# Mutating a nanobody against SixA

The target is SixA, a phosphohistidine phosphatase from Pseudomonadota.

Target sequence: MILTIWRHGQAGWAASDRRRELTDRGTDDIGFACPQFHAACEARQLPPPDLILHSPWLRTTQTAGILASAFTHAQLRSHPALQPGSRPPQVDILLESLLSGQDCPRHLLLVSHQPLVSQLVERYLGEPGQVPVLSPGALATLELEAVGPGVGRLLFWAMPPEYETSI

The binder is a 115-residue nanobody, numbered sequentially along its chain.

Starting sequence: QVQLQESGGGLVQAGGSLRLSCAASGSIISTALVTWYRQAPGKQREWVATMAPNGGTDYASSVEGRFTLSRDNAKNTVYLQMNSLKPEDTAVYYCNLWHGGRKYWGQGTQVTVSS

Structure prediction before any mutation:
Amino acid sequence: MILTIWRHGQAGWAASDRRRELTDRGTDDIGFACPQFHAACEARQLPPPDLILHSPWLRTTQTAGILASAFTHAQLRSHPALQPGSRPPQVDILLESLLSGQDCPRHLLLVSHQPLVSQLVERYLGEPGQVPVLSPGALATLELEAVGPGVGRLLFWAMPPEYETSI
Amino acid sequence: QVQLQESGGGLVQAGGSLRLSCAASGSIISTALVTWYRQAPGKQREWVATMAPNGGTDYASSVEGRFTLSRDNAKNTVYLQMNSLKPEDTAVYYCNLWHGGRKYWGQGTQVTVSS
Repeated sequence: MILTIWRHGQAGWAASDRRRELTDRGTDDIGFACPQFHAACEARQLPPPDLILHSPWLRTTQTAGILASAFTHAQLRSHPALQPGSRPPQVDILLESLLSGQDCPRHLLLVSHQPLVSQLVERYLGEPGQVPVLSPGALATLELEAVGPGVGRLLFWAMPPEYETSI
Repeated sequence: QVQLQESGGGLVQAGGSLRLSCAASGSIISTALVTWYRQAPGKQREWVATMAPNGGTDYASSVEGRFTLSRDNAKNTVYLQMNSLKPEDTAVYYCNLWHGGRKYWGQGTQVTVSS
């Protein structure tokens, strides 16, 4: 399974954290990322996302919505394991259920928050430092055949503004 | 090129209702992220409501329970039903749409709620 872990775009201020929306910069970063990410997948002969899961917070809903508007064959769903305060073991349970299910996605895309997004990247790669701490709108794409520490392989990471891929 | 046409604004008394429409050129509403914003004179643009491509909706606290999003994919249109309108709902309402990684704006429709 291909796994992409994506931090929501830059978000503004609101009285309620759940209601913080993307800034204009945040939406524009994600919009620009769509063709860059598509090209990065095509260059590596990776399938496009076919399932997009996101935290139900506004900023992650907006980020995932922009992505889904570009990858229109992907299913789009919210999932509570991706919300603020969630921890890697909750995501492990989610991934295990998908890998053992009848309709395992070929390319799963997760949209979530710090610190969880960087914790997942480090957990599945098994060592820190392969990917910088994910800035707003940044992503890492991994290959996973199982769920657990160090069982994944880094394919690339990218961040705004250029979204040039790195290993 | 996608073009957006907002309609349904006007003058209404407090407690009244209006239904705004955002019609897109092309069959894209079913896969778009659609957001309503509003802007009163001298104020910053305020997020009102969002419909995700899967049809999921979310609302600003100031309008939750009073405003409802819906869509008609056959008409390529998103609707904002505004009930129990208050004078503080007075603004120009803008439809914003994301599709194919591109952003589109309508020109806005005026809503005026008299006390």

The site on SixA spans helical residues from Asp24 to Cys34 and from Leu58 to Ala70, strand residues Leu76 and Arg77, and loop residues Arg19, Glu21, Pro56 and Thr72.

All structures here are predicted, and the binding outcomes are computed from them rather than measured. Each step mutates the reference, the best design so far.

## Step 1: A32F+T50S

Q: Ala32 in the binder's CDR1 grazes target Ser69, and Thr50 in CDR2 grazes target Leu58 and Gln62. Does A32F+T50S improve predicted recognition?

A: No, predicted recognition worsens greatly, and no reliable pose emerges. Phenylalanine may be too bulky, or threonine's methyl group may be missed.

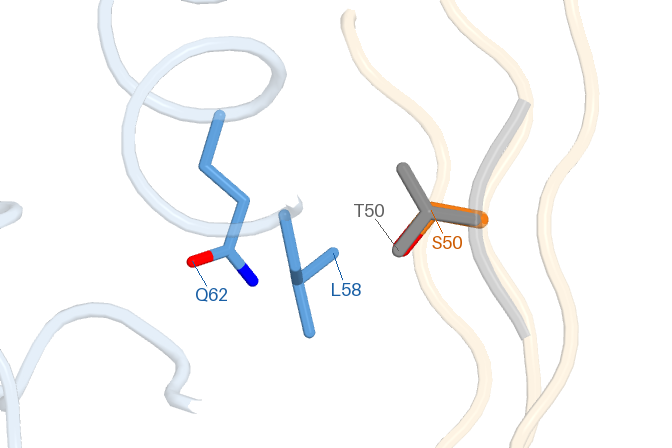
T50S overlaid on the reference pose near Leu58 and Gln62, with old side chains gray, new ones orange and target residues blue. Only one of the repeated predictions is pictured each time, with dashes for its possible hydrogen bonds; a bond that most other predictions lack is treated as absent in the text.

## Step 2: T31S+H99Y

Q: Binder Thr31 packs against target Thr72, while His99 in CDR3 brushes target Ser69 and Thr72. Is my colleague right that T31S+H99Y is predicted to bind more poorly?

A: No, it is predicted to bind more strongly and becomes the reference. Ser31 lightly touches target Ala68, Ser69 and Thr72, and Tyr99 keeps histidine's light contacts. These differences do not explain the gain.

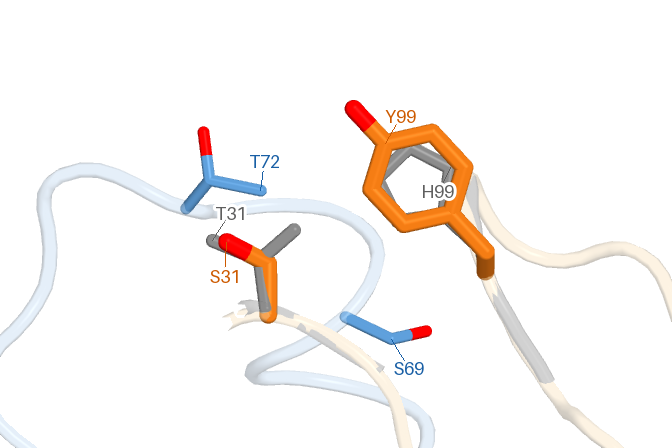
T31S+H99Y beside target Ser69 and Thr72.

## Step 3: S31Y+P53A+Y99E

Q: Binder Ser31 and Tyr99 skim target Ser69 and Thr72, while Pro53 in CDR2 rests on target Gly65 and Leu76. True or false: S31Y+P53A+Y99E would boost predicted affinity.

A: False; predicted affinity falls sharply, with no dependable pose. Losing proline could loosen CDR2, though the added bulk or charge could equally be responsible.

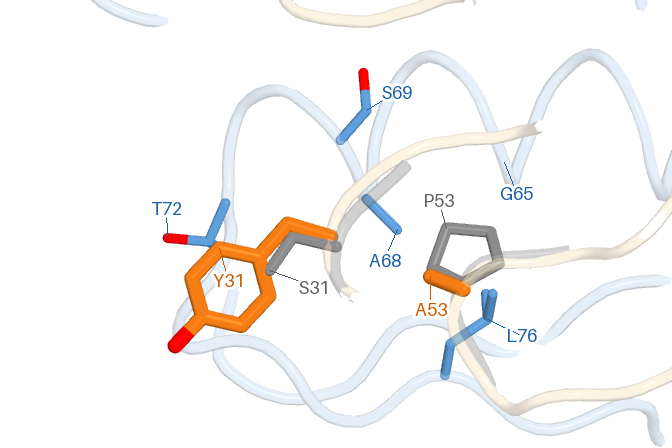
P53A and S31Y overlaid on the reference pose near target Gly65, Ala68, Ser69, Thr72 and Leu76.

## Step 4: S31L+N54D

Q: Binder Ser31 lies lightly against the target, and Asn54 packs against target Leu76 and hydrogen-bonds to its backbone. Is S31L+N54D a predicted improvement or regression?

A: A large predicted regression, with the binder's placement uncertain. Aspartate lacks asparagine's hydrogen-bond donor and adds negative charge, which may be costly in this background.

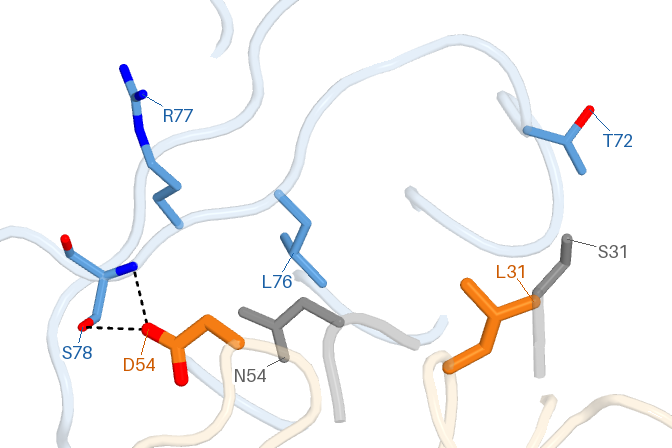
N54D and S31L with target Thr72, Leu76, Arg77 and Ser78.

## Step 5: S31L+V34I

Q: Binder Ser31 grazes target Ala68, Ser69 and Thr72, while Val34 in CDR1 makes no steady target contact. Does S31L+V34I improve modelled recognition?

A: No, modelled recognition is far worse, and the pose is unresolved. Isoleucine might crowd the nanobody's interior, but its effect cannot be separated from leucine's.

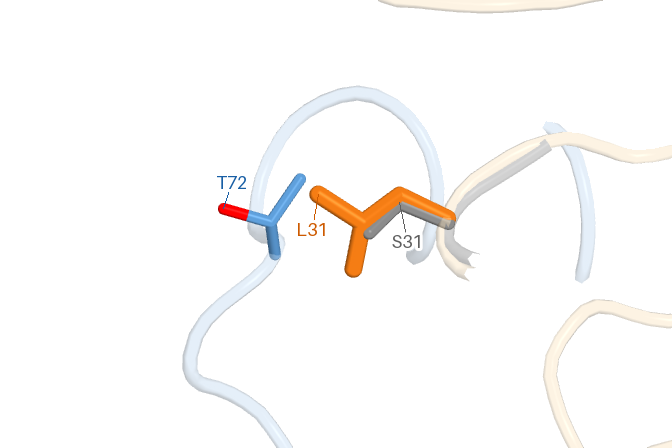
S31L overlaid on the reference pose beside target Thr72.

## Step 6: S31L+N54D+D58L

Q: Binder Ser31 skims target Thr72, Asn54 bonds to target Leu76, and Asp58 in CDR2 forms a salt bridge with target Arg19. My colleague expects S31L+N54D+D58L to bind more poorly. Do the predictions agree?

A: No, predicted binding is stronger, and this becomes the reference. Leu31 packs against target Thr72, and Asp54 stays against target Leu76 without the hydrogen bond. Binder Leu58 gives up the salt bridge and packs against the target's own Leu58 and Thr61.

Only D58L distinguishes this variant from step 4, so it accounts for that turnaround. Covering a nonpolar patch is probably worth more here than an exposed charge pair, which competes with water.

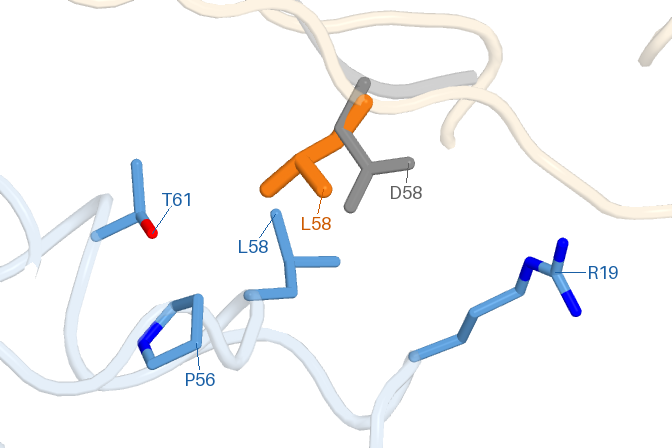
D58L among target Arg19, Pro56, Leu58 and Thr61.

## Step 7: L33Y+Y99Q+K103R

Q: Binder Leu33 in CDR1 lies on target Gln62 and Gly65, Tyr99 brushes target Ser69 and Thr72, and Lys103 in CDR3 pairs with target Asp28. True or false: L33Y+Y99Q+K103R would raise computed affinity.

A: False; computed affinity drops steeply, and no convincing pose remains. Arginine preserves the charge, so tyrosine crowding the helix at Gly65 is a plausible, unproven suspect.

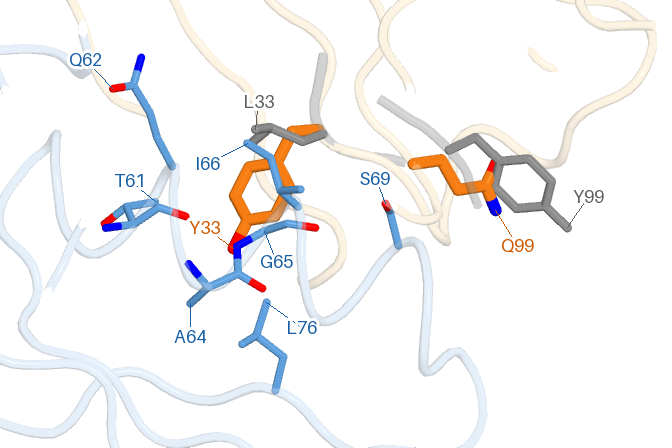
L33Y and Y99Q overlaid on the reference pose near target Gln62, Gly65, Ile66 and Ser69.

## Step 8: T50S+P53D

Q: Binder Thr50 grazes target Leu58 and Gln62, and Pro53 sits against target Gly65 and Leu76. Is T50S+P53D a predicted improvement or regression?

A: A severe predicted regression, without a trustworthy pose. Aspartate may suit proline's nonpolar surroundings poorly, although T50S also appears in step 1's decline.

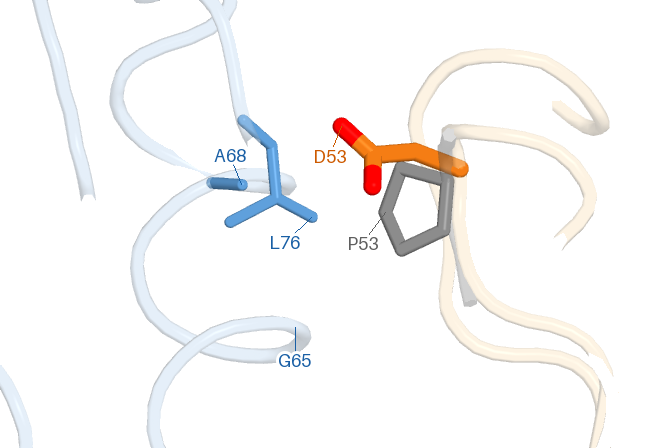
P53D overlaid on the reference pose near target Gly65, Ala68 and Leu76.

## Step 9: L31I+D54N+Y99H

Q: Binder Leu31 packs against target Thr72, Asp54 meets target Leu76, and Tyr99 skims target Ser69 and Thr72. Does L31I+D54N+Y99H improve predicted recognition?

A: No, predicted recognition worsens greatly, and the docking is uncertain. Two of these mutations restore starting residues, suggesting that a residue's value depends on its neighbors. The contacts identify no cause.

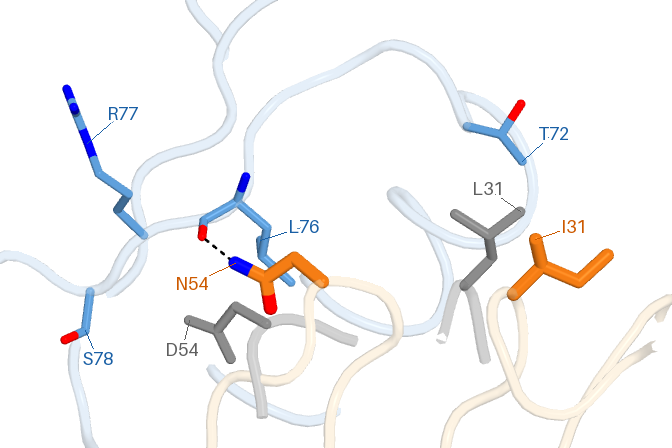
D54N and L31I with target Thr72, Leu76, Arg77 and Ser78.

## Step 10: A32S+A52T+R102V

Q: Binder Ala52 in CDR2 grazes target Thr61, while Ala32 and CDR3's Arg102 have no steady target contact. Is my colleague right that A32S+A52T+R102V is predicted to bind more poorly?

A: No, it is predicted to bind more strongly and becomes the reference. Thr52 lightly touches target Thr61 and Leu76, while Ser32 and Val102 still make no steady contact. Binder Trp47 loses its packing with target Glu21, as does Pro53 with target Gly65. The contacts leave the gain unexplained; loop shape may contribute.

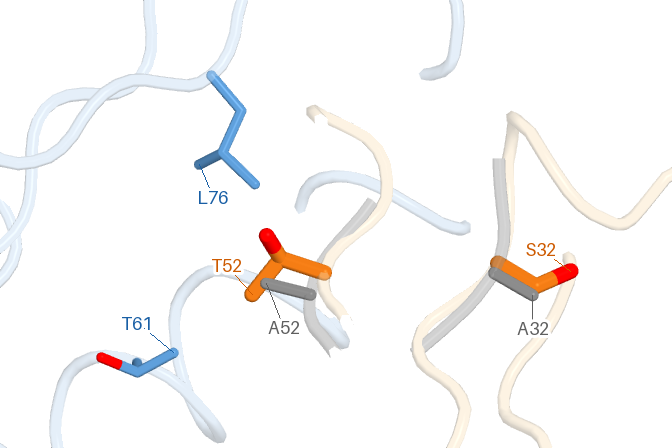
A52T and A32S with target Thr61 and Leu76.

## Step 11: P53A+W98M+G100I

Q: Binder Pro53 rests on target Leu76. In CDR3, Trp98 covers target Thr27, Gly31 and Ile66, and Gly100 makes a backbone-to-backbone hydrogen bond with target Ser69. True or false: P53A+W98M+G100I would boost predicted affinity.

A: False; predicted affinity falls a long way. Ala53 loses steady contact, and Met98 keeps target Thr27 and Ile66 but not Gly31. Ile100 packs against target Cys34, Ser69 and Ala70, and its backbone still bonds to Ser69.

Binder Lys103 gains target Asp24 and Thr27, but Arg45 loses its salt bridge to Asp24, and Tyr59 and Glu64 release target Arg19. The binder seems to shift, with new CDR3 contacts failing to offset the losses.

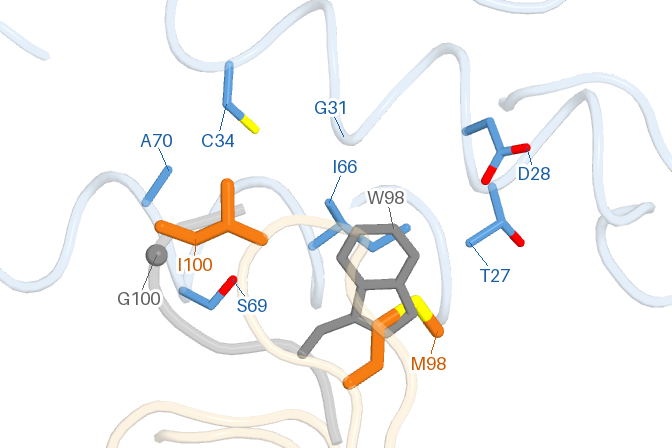
W98M and G100I among target Thr27, Gly31, Cys34, Ile66, Ser69 and Ala70.

## Step 12: L33Y+G100D+K103L

Q: Binder Leu33 covers target Gln62 and Gly65, Gly100 bonds to target Ser69, and Lys103 pairs with target Asp28. Is L33Y+G100D+K103L a predicted improvement or regression?

A: A major predicted regression, with no settled pose. Leucine cannot form the salt bridge, aspartate may restrict the loop, and tyrosine may crowd the helix.

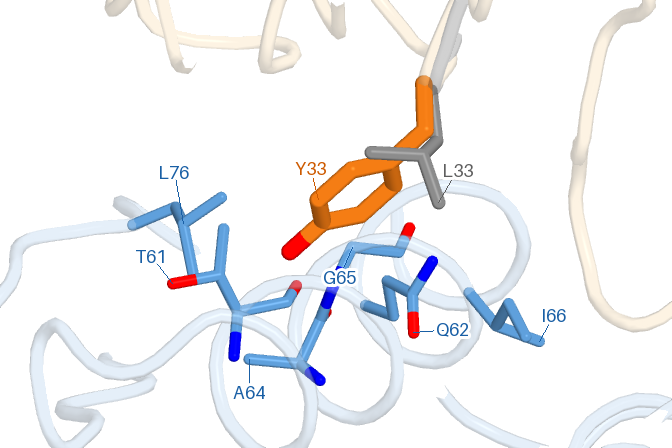
L33Y overlaid on the reference pose near target Thr61, Gln62, Gly65 and Ile66.

## Step 13: T52F+G101S

Q: Binder Thr52 brushes target Thr61 and Leu76, and the backbone of Gly101 in CDR3 hydrogen-bonds to target Ser69. Does T52F+G101S improve computed recognition?

A: No, computed recognition is much worse, and no credible pose appears. Phenylalanine may not fit, or the loop may need glycine's flexibility.

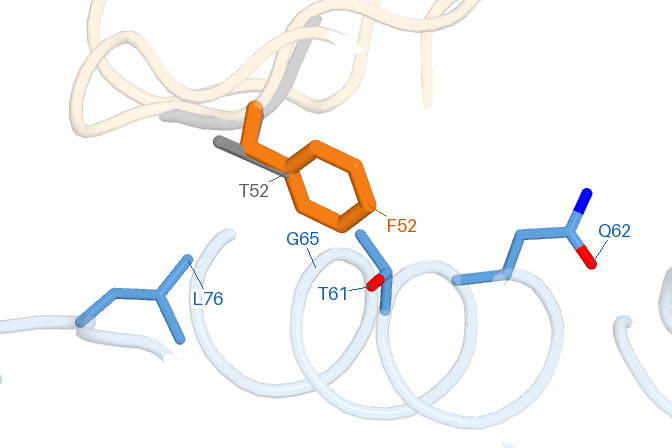
T52F overlaid on the reference pose near target Thr61, Gln62, Gly65 and Leu76.

## Step 14: L33Y+Y99H+G101N

Q: Binder Leu33 lies on target Gln62 and Gly65, while Tyr99 grazes target Ser69 and Gly101 bonds to it. Is my colleague right that L33Y+Y99H+G101N is predicted to bind more poorly?

A: Yes, predicted binding is far weaker, with the pose in doubt. L33Y again accompanies a collapse, which fits crowding, though it never appears alone.

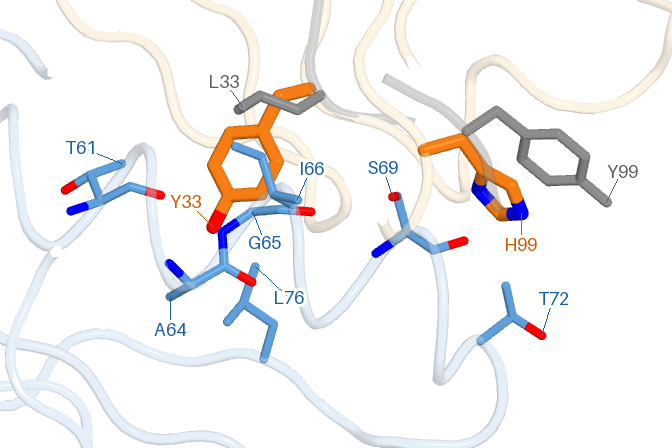
L33Y and Y99H overlaid on the reference pose near target Gly65, Ile66, Ser69 and Thr72.

## Step 15: L33N+Y99V

Q: Binder Leu33 packs against target Gln62 and Gly65, and Tyr99 skims target Ser69. True or false: L33N+Y99V would raise modelled affinity.

A: False; modelled affinity plunges, and the placement is unreliable. With both polar asparagine and bulky tyrosine faring badly, position 33 may need a medium-sized nonpolar residue. However, Y99V could also contribute.

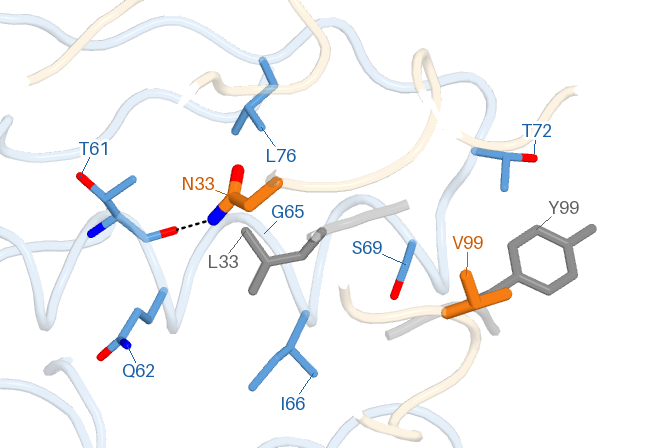
L33N and Y99V near target Gln62, Gly65, Ile66 and Ser69.

## Step 16: I29V+T52N+L58N

Q: Binder Ile29 in CDR1 has no steady target contact, Thr52 grazes target Thr61 and Leu76, and binder Leu58 covers target Leu58 and Thr61. Is I29V+T52N+L58N a predicted improvement or regression?

A: A large predicted regression, with no clear pose. Making position 58 polar plausibly undoes step 6's packing, although the other mutations may share responsibility.

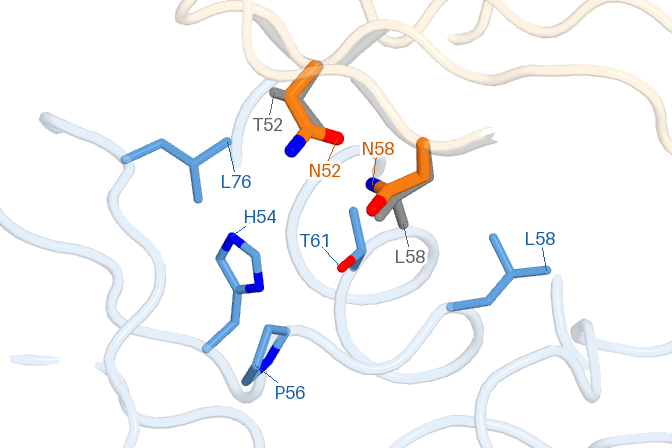
L58N and T52N overlaid on the reference pose near target Pro56, Leu58, Thr61 and Leu76.

## What SixA wants from a binder

The best design comes from step 10 and carries T31L+A32S+A52T+N54D+D58L+H99Y+R102V. It is predicted to bind far better than the start, with a confidently modelled interface.

Final sequence: QVQLQESGGGLVQAGGSLRLSCAASGSIISLSLVTWYRQAPGKQREWVATMTPDGGTLYASSVEGRFTLSRDNAKNTVYLQMNSLKPEDTAVYYCNLWYGGVKYWGQGTQVTVSS

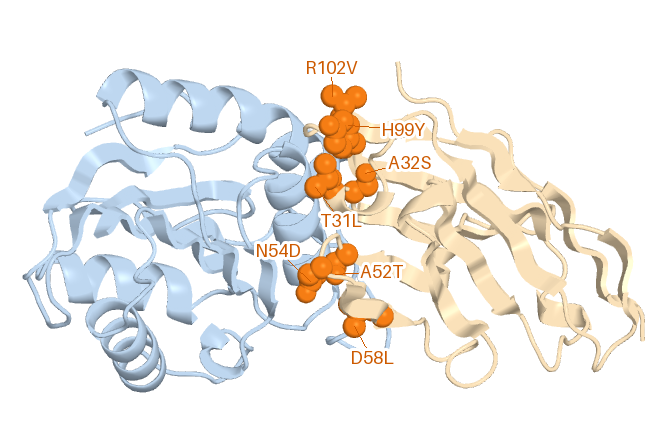
The final complex, with the target pale blue, the binder pale orange and side chains differing from the start as orange spheres.

The predictions favor nonpolar packing along the target's helices. The clearest evidence is for leucine at binder position 58, against target Leu58 and Thr61. The favored design also places Leu33 on target Gln62 and Gly65, Trp98 on Thr27, Gly31 and Ile66, Leu31 on Thr72, and Pro53 and Asp54 on Leu76. Its framework Trp47 rests on target Arg19 and Leu58.

Polar contacts complete the modelled interface. Binder Arg45 and Lys103 supply positive charges for target Asp24 and Asp28, and Tyr37 hydrogen-bonds to target Glu21. Binder Glu64 and the Tyr59 backbone hold target Arg19, while flexible Gly100 and Gly101 offer their backbones to target Ser69.

The predictions disfavor variants with aromatic rings at binder positions 31, 32, 33 or 52, polar residues at 33 or 58, or replacements for Pro53 or those two glycines. Most of these changes come in combination, so each individual warning is an inference.